Designing a minibinder against an IS200/IS605 family transposase

The target is an IS200/IS605 family transposase from the Terrabacteria group.

Target sequence: MKGNYTKANRSVYRLTVHIVLVTKYRRLVISEQILIRLKQICSDTCVKWDCNLVEFNGEKDHIHLLVDLNPKVAPVKLIANIKTVTSRLIRQEFSEYLKRFYGDKKVFWTGSYFVASCGGVTIEQLKSYVQNQDTPSGNSPPANPSGITGDPLPV

Starting binder: QLIFVIVPFREEGETIEELIADFKDMIDIIRSWLKESGESEEALKMLEKMEKKRLKILEQELEEERQ

Computed backbone of the complex, before any changes:
Amino acid sequence: MKGNYTKANRSVYRLTVHIVLVTKYRRLVISEQILIRLKQICSDTCVKWDCNLVEFNGEKDHIHLLVDLNPKVAPVKLIANIKTVTSRLIRQEFSEYLKRFYGDKKVFWTGSYFVASCGGVTIEQLKSYVQNQDTPSGNSPPANPSGITGDPLPV
Amino acid sequence: QLIFVIVPFREEGETIEELIADFKDMIDIIRSWLKESGESEEALKMLEKMEKKRLKILEQELEEERQ
């Protein structure tokens, strides 16, 4: 197999997730300029995690990402990092524009997010998370991770 | 086979009412996306079940805080 096809084979069996992020208070804040920038940040972030942003779409109040995950990457940690980096950079780069929507609040996304998978390990991790939401700490959402790199979730 | 989850997260200082509103907003967006994507009735039923289960939990938490 020539060149790039060998590397592509390592991602074929996975590990593709759909992610949806929604703007805080569902404000219609995502302009065309912000959307272009969000795509760049998401793509760069996925590369840093050795993942691939396959598709990116957005509306004024939410974005959809399709990501090929590295099997060693915990989806929850990648998503948390995407949310953190996009929020920080967009708030820095578009601060005057965002003031009209959020004032001085340091927010951009809701805390909640959607993730969907039709792959192997990722499906098992998502199923386990859903099934265990009623554990002793299951009444609260997971805390935002502070780290950029995370250990993979246990299988 | 499609498997999905909405991961709720209550931010510091956020009320349960705000969390419920955020969750409903996410559900509405995902419902629209599933319909536009031509997903099966089974996927829409899965979303409805998740919505009802999670909202029941959140509404119970809201009632507990008011007591």
């Amino acid at each position: 197999m020539k060149g790039n096809y060998t590397k592509a084979n390592r991602s074929v069996y996975r590990l593709t997730v759909h992610i949806v992020l929604v703007t805080k208070y569902r404000r219609l804040v995502i302009s065309e300029q912000i959307l272009i920038r969000l795509k760049q940040i998401c793509s760069d972030t996925c590369v840093k995690w050795d993942c691939n942003l396959v598709e990116f779409n957005g509306e004024k109040d939410h974005i959809h990402l399709l990501v090929d995950l590295n099997p060693k990457v915990a989806p929850v940690k990648l998503i948390a990092n995407i949310k953190t980096v996009t929020s920080r950079l967009i708030r820095q780069e578009f601060s005057e524009y965002l003031k009209r929507f959020y004032g001085d609040k340091k927010v951009f996304w809701t805390g909640s997010y959607f993730v969907a998978s039709c792959g192997g390990v990722t499906i098992e991790q998502l199923k386990s998370y859903v099934q265990n939401q009623d554990t002793p700490s299951g009444n609260s959402p997971p805390a935002n991770p502070s780290g950029i790199t995370g250990d993979p979730l246990p299988v | 086979q499609l498997i999905f989850v909405i991961v709720p997260f209550r931010e510091e200082g956020e009320t349960i009412e705000e969390l419920i509103a955020d969750f409903k907003d996410m559900i509405d967006i995902i419902r629209s996306w599933l319909k536009e994507s031509g997903e099966s009735e089974e996927a829409l039923k899965m979303l409805e079940k998740m919505e009802k289960k999670r909202l029941k939990i959140l509404e119970q938490e809201l009632e507990e805080e008011r007591q």

However plausible they seem, all structures and binding effects here are computed predictions, not measurements.

Design 1. The starting binder is the template until a design improves on it. What does mutating its loop residue Glu14 to Leu do? Prediction: The mutation is predicted to be severely damaging. Glu14 forms a salt bridge with target Lys24, whereas uncharged leucine only grazes Lys24 and Tyr25. Losing the charge pair probably explains the drop.

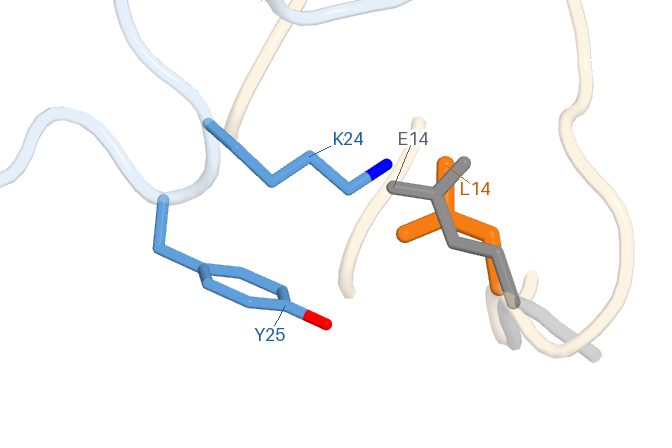
Glu14 to Leu near target Lys24 and Tyr25, with the old side chain gray, the new one orange and target residues blue. Only one of the repeated predictions is pictured each time, with dashes for its possible hydrogen bonds; the description keeps to bonds found in a majority of the models.

Design 2. What if the binder's strand takes Ile6 to Asp and its first helix Ile30 to Glu? Prediction: Much weaker binding is predicted, and no reliable bound arrangement emerges. Both isoleucines lie against target Phe114, and Ile30 also meets target Val20. Charges on this hydrophobic patch are probably costly, though the two effects cannot be separated.

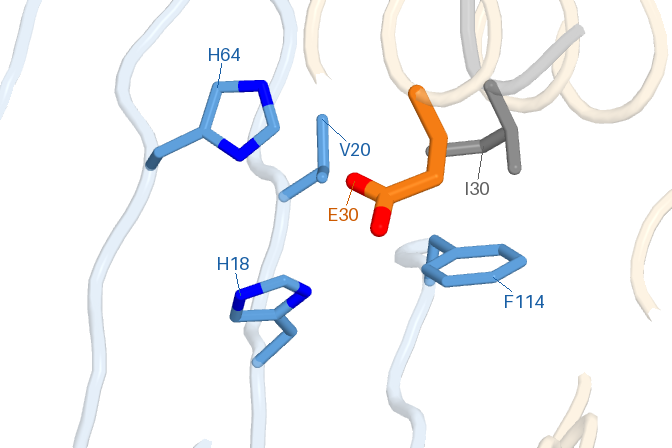
Ile30 to Glu with target His18, Val20, His64 and Phe114.

Design 3. How does Asp25 to Glu fare in the first helix? Prediction: This design is predicted to bind more weakly. The longer acid keeps touching target Arg26 and adds a salt bridge to it, but the binder shifts and its Met26 leaves target Val20. The new charge pair may not repay that disturbance.

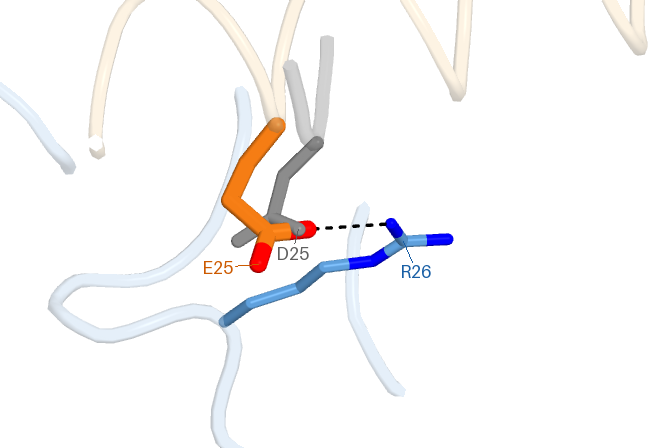
Asp25 to Glu beside target Arg26.

Design 4. Further along that helix, what comes of Trp33 to Gln? Prediction: It is predicted to be damaging. Tryptophan covers target His18, His64 and Phe114, while glutamine only hydrogen-bonds to target His62. Binder Glu18 gains a hydrogen bond to target Tyr25, but these polar links seem a poor substitute for a broad aromatic surface.

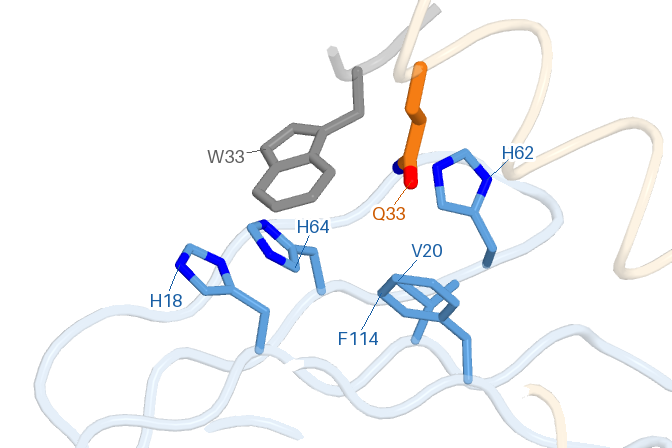
Trp33 to Gln among target His18, His62, His64 and Phe114.

Design 5. What about Val5 to Ile in the strand? Prediction: The mutation is predicted to be tolerated, with no clear gain, so the template stays. Isoleucine preserves the backbone hydrogen bond to target Val115 and adds side-chain contact with it. Both residues are beta-branched and suit a strand, which may be what matters here.

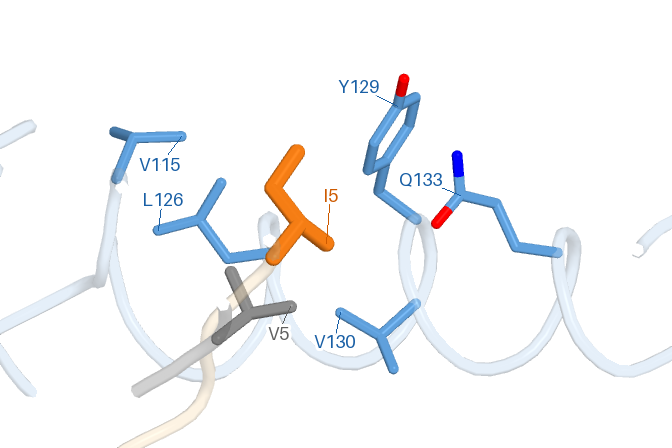
Val5 to Ile near target Val115, Leu126 and Val130.

Design 6. What follows from Ile3 to Asn in the strand plus Ile29 to Val in the first helix? Prediction: The pair is predicted to be advantageous and becomes the template. Asn3 keeps the backbone bond to target Ser117 but loses contact with target Ile123. Val29 retains the target partners Val22, Arg26 and His62. As the binder resettles, its Asp22 bonds to the backbone of target Gly111 and its Met26 reaches target Ser112, although its Trp33 leaves target Phe114. The new fit may help, but neither mutation can be credited alone.

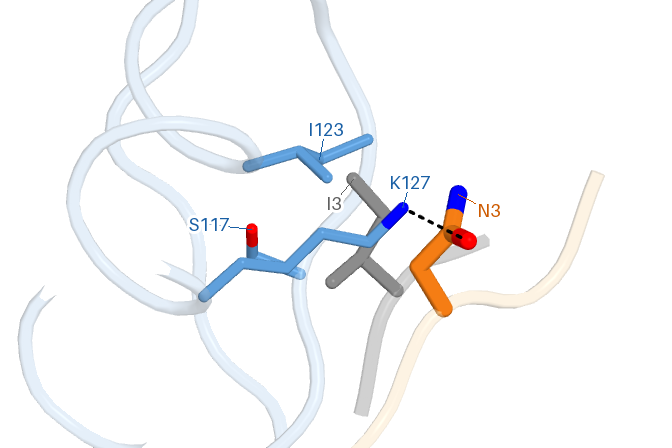
Ile3 to Asn with target Ser117, Ile123 and Lys127.

Design 7. What happens with Val29 to Thr, alongside Ile57 to Val in the second helix? Prediction: Weaker binding is predicted. Threonine still touches target Val22 and His62, but trades packing against target Arg26 for a hydrogen bond. Residue 57 has no lasting target contact in either form, so added polarity at position 29 is the likelier, though unproven, cause.

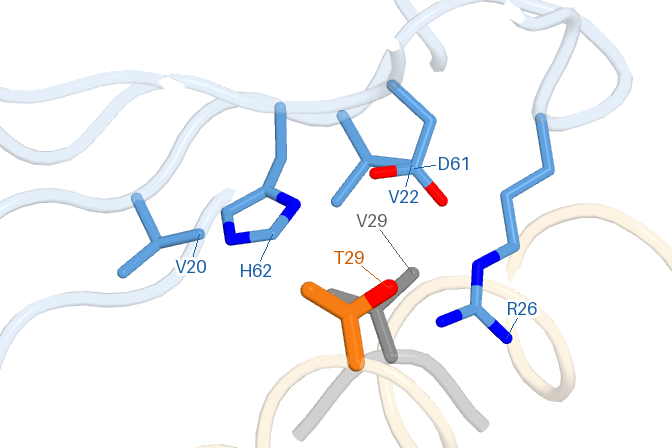
Val29 to Thr among target Val22, Arg26 and His62.

Design 8. And Ile57 to Leu by itself? Prediction: This is predicted to be tolerated, leaving the template unchanged. Neither side chain consistently engages the target, and both are similar in size and hydrophobicity, so there is probably little to gain or lose.

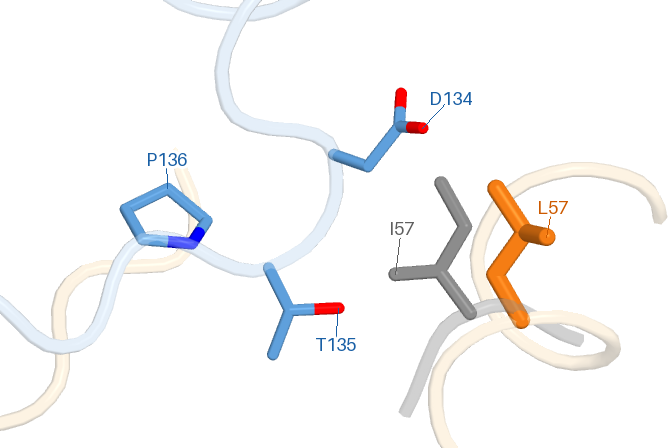
Ile57 to Leu with target Asp134, Thr135 and Pro136.

Design 9. How does Ile30 to Leu play out in the first helix? Prediction: The binder is predicted to bind more weakly. Leucine meets the same target residues, Val20 and Phe114, but the binder moves and its Met26 loses target Ser112. Branching farther from the backbone may spoil the fit, although the contacts explain little.

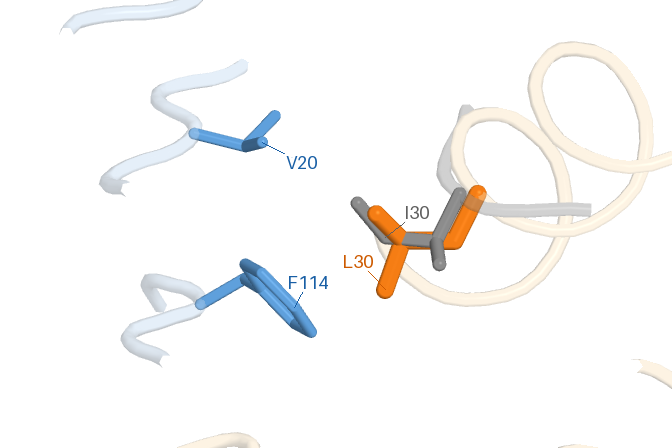
Ile30 to Leu by target Val20 and Phe114, with the old binder overlaid on the new pose.

Design 10. What results from Phe4 to Ile in the strand with Asp22 to Ser in the first helix? Prediction: Together they are predicted to be damaging. Ile4 keeps target Phe114 but loses Ala116. Ser22 hydrogen-bonds to target Thr110, Gly111 and Ser112, yet cannot replace the salt bridge to Lys24. Either the smaller hydrophobic surface or the missing charge could be responsible.

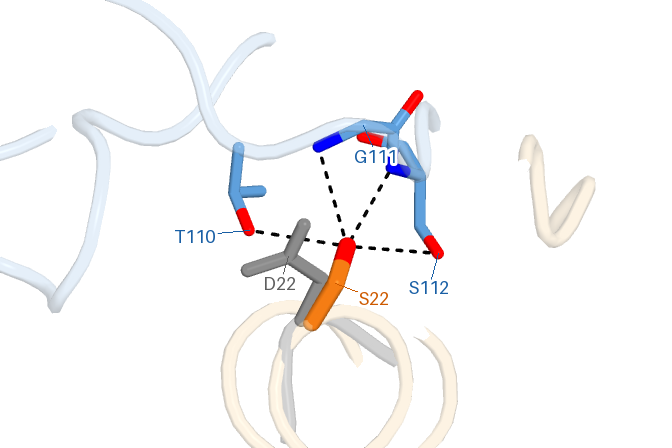
Asp22 to Ser by target Thr110, Gly111 and Ser112, with the old binder overlaid on the new pose.

Design 11. What does Asp22 to Thr do alone? Prediction: Far weaker binding is predicted. Threonine still touches target Thr110, but forfeits the Lys24 salt bridge and the bond to the Gly111 backbone. Binder Met26 also leaves target Val20. Gains at binder Phe9 and Trp33 do not compensate, suggesting that this target loop prefers a carboxylate here.

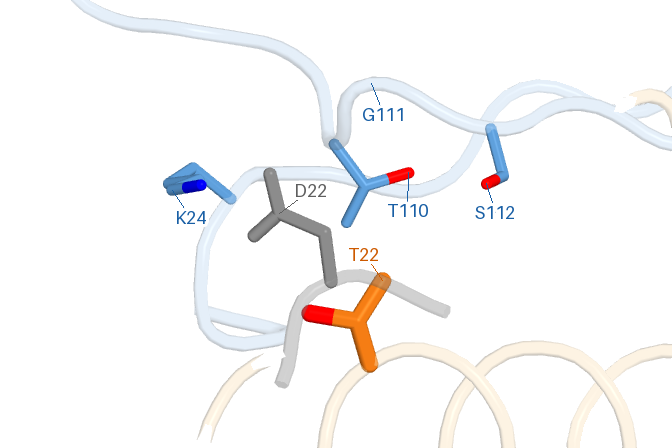
Asp22 to Thr with target Lys24, Thr110 and Gly111.

Design 12. What if the helix neighbors change together, Val29 to Met and Ile30 to His? Prediction: The combination is predicted to be highly damaging. Met29 loses target His62, His30 loses target Val20, and binder Asp22 and Met26 also shed contacts. Larger side chains, one of them polar, may keep the helix from seating properly.

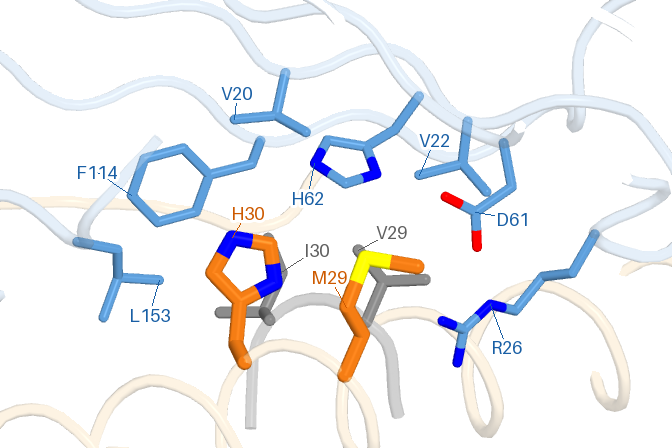
Val29 to Met and Ile30 to His near target Val20, Val22, His62 and Phe114.

Design 13. Back in the strand, what is the effect of Ile6 to Trp? Prediction: This design is predicted to bind more weakly. Tryptophan abandons target Phe114 to touch and hydrogen-bond with Ser112. Binder Asp22, Met26 and Val29 all lose contacts, suggesting that the bulky ring displaces the first helix.

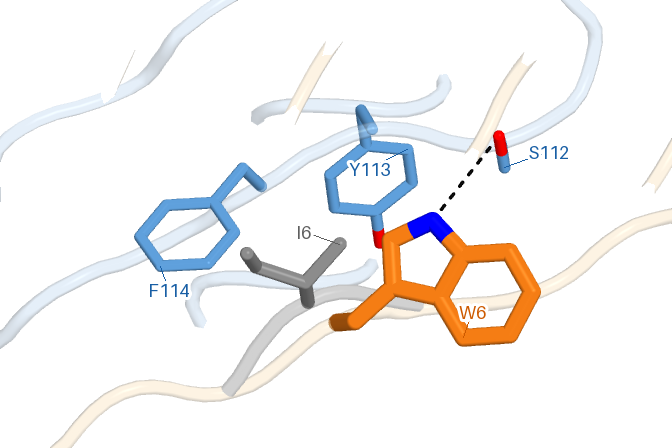
Ile6 to Trp by target Ser112 and Phe114, with the old binder overlaid on the new pose.

Design 14. What about Glu11 to Leu in the loop? Prediction: It is predicted to bind more tightly and becomes the template. Both side chains rest against target Gly111, where a nonpolar group may sit more comfortably than a charge. The binder also shifts: its Asn3 bonds to target Glu124, its Val5 meets target Lys127, and its Leu19 meets target Thr135. The benefit may therefore be partly indirect.

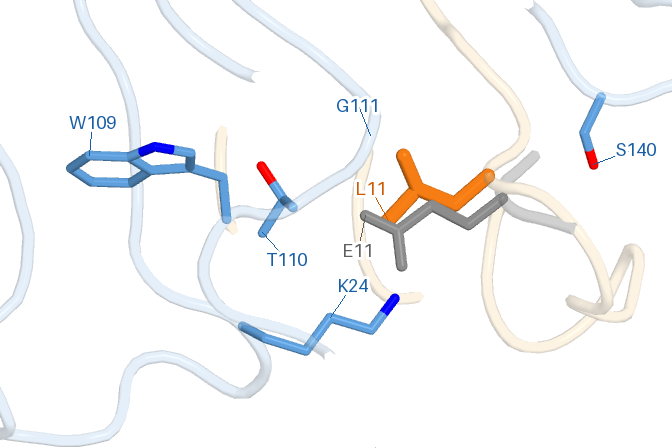
Glu11 to Leu near target Trp109, Thr110 and Gly111.

Design 15. How do Ile30 to Val and Ser32 to Lys fare in the first helix? Prediction: They are predicted to be tolerated, without displacing the template. Val30 loses target Val20 but keeps Phe114, and residue 32 has no stable target partner before or after. Valine shares isoleucine's beta branch, which may explain why it fares better than leucine did.

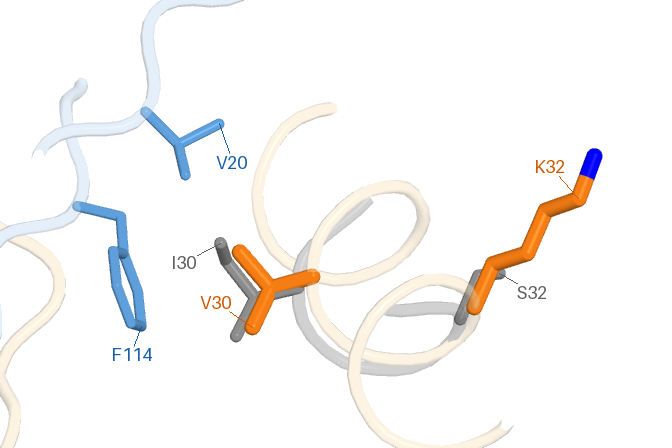
Ile30 to Val and Ser32 to Lys, with target Val20 and Phe114.

Design 16. What comes of Asn3 to Thr with Ile6 to Phe, both in the strand? Prediction: A large loss of binding is predicted. Thr3 keeps target Ser117 and Ile123 but drops the hydrogen bonds to Glu124 and Lys127. Phe6 touches target Ser112 as well as Phe114, while binder Phe4 loses Phe114 and binder Asp22 loses its bond to target Gly111. Crowding at position 6 is plausible, as with tryptophan, but is not isolated here.

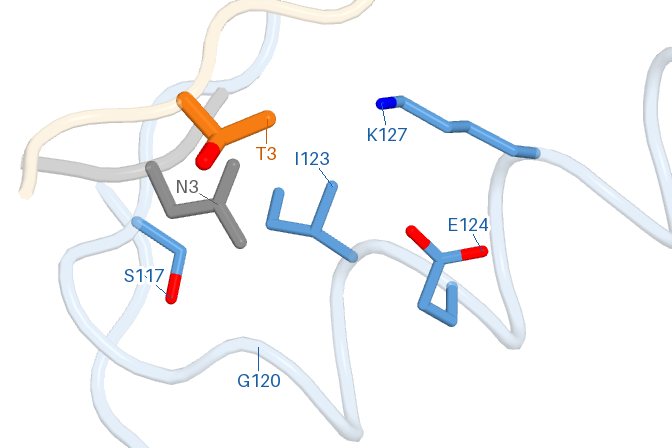
Asn3 to Thr near target Ser117, Ile123, Glu124 and Lys127.

Design 17. In the second helix, what does Leu58 to Pro do? Prediction: The mutation is predicted to be damaging. Leucine lies against target Thr135, and proline does not. Binder Leu19 also loses Thr135, and binder Arg54 its bond to the backbone of target Val130. Proline lacks a backbone NH and probably distorts the helix.

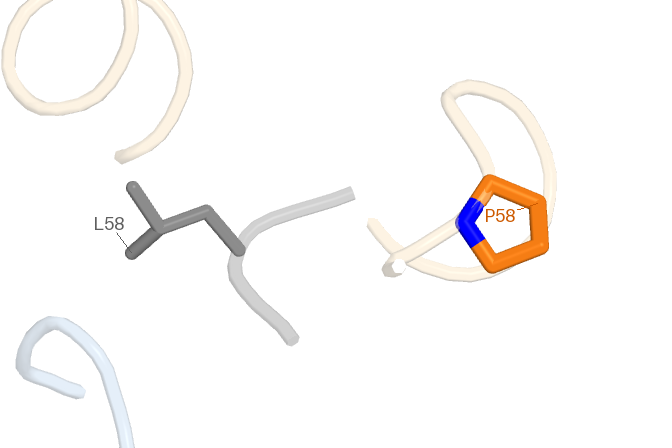
Leu58 to Pro, with the old binder overlaid on the new pose and no target residue close enough to draw.

Design 18. What if Ile6 to Val in the strand accompanies Met26 to Asp in the first helix? Prediction: Binding is predicted to be far weaker, with no dependable placement of the binder. Ile6 normally touches target Phe114, while Met26 nestles among target Val20, Leu21, Val22, Ser112 and Tyr113. Burying a charge there is the likelier culprit, though Val6 may contribute.

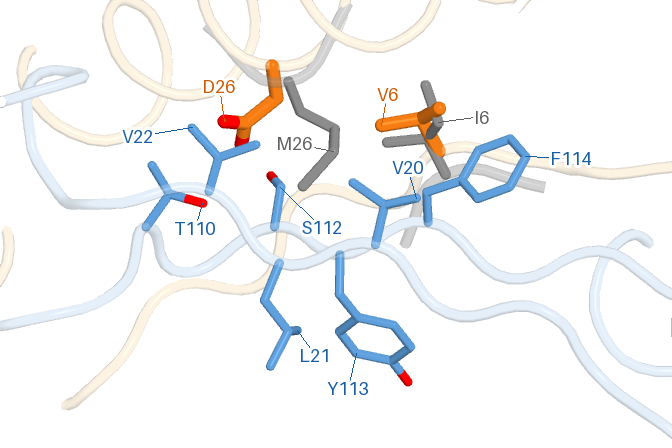
Met26 to Asp and Ile6 to Val, overlaid on the earlier pose near target Val20, Val22, Tyr113 and Phe114.

Design 19. What happens when Asn3 to Thr is paired with Phe9 to Glu in the loop? Prediction: The pair is predicted to be tolerated, and the template stands. Thr3 again loses the bonds to target Glu124 and Lys127. Glu9 stays against target Gly111 and hydrogen-bonds to Tyr129. Binder Arg54 gains a salt bridge to target Asp134, perhaps offsetting lost contacts with target Thr135. This points toward Phe6 as the main problem in design 16.

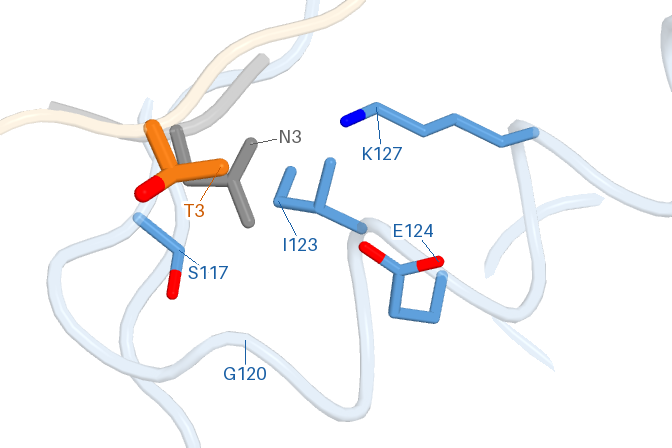
Asn3 to Thr with target Ser117, Ile123, Glu124 and Lys127.

Design 14 is the best overall. It carries Ile3 to Asn, Glu11 to Leu and Ile29 to Val, and is predicted to bind much more tightly than the starting binder, with a confidently modelled interface.

Final binder: QLNFVIVPFRLEGETIEELIADFKDMIDVIRSWLKESGESEEALKMLEKMEKKRLKILEQELEEERQ

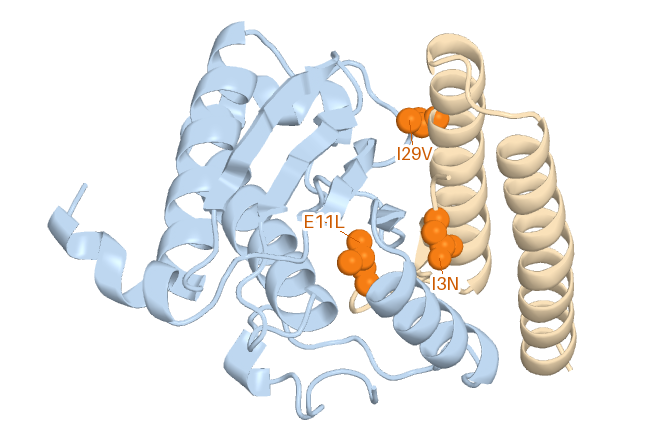
The final complex, with the target pale blue, the binder pale orange and the mutated side chains as orange spheres.

The predictions favor a binder strand whose residues 3, 5 and 7 pair through the backbone with target Ser117, Val115 and Tyr113. Around target Val20, Val22 and Phe114, they favor hydrophobic binder side chains: Phe4, Ile6, Met26, Val29, isoleucine or valine at 30, and Trp33, which also covers target His18 and His64. Binder Glu14 and Asp22 supply negative charge for target Lys24, while binder Leu11 suits target Gly111 and binder Leu58 meets target Thr135.

The predictions disfavor removing those acids, lengthening binder Asp25, or placing polar groups on the hydrophobic patch, aromatic rings at binder position 6 or proline at 58. An extra hydrogen bond or salt bridge is not expected to help if it costs the surrounding fit.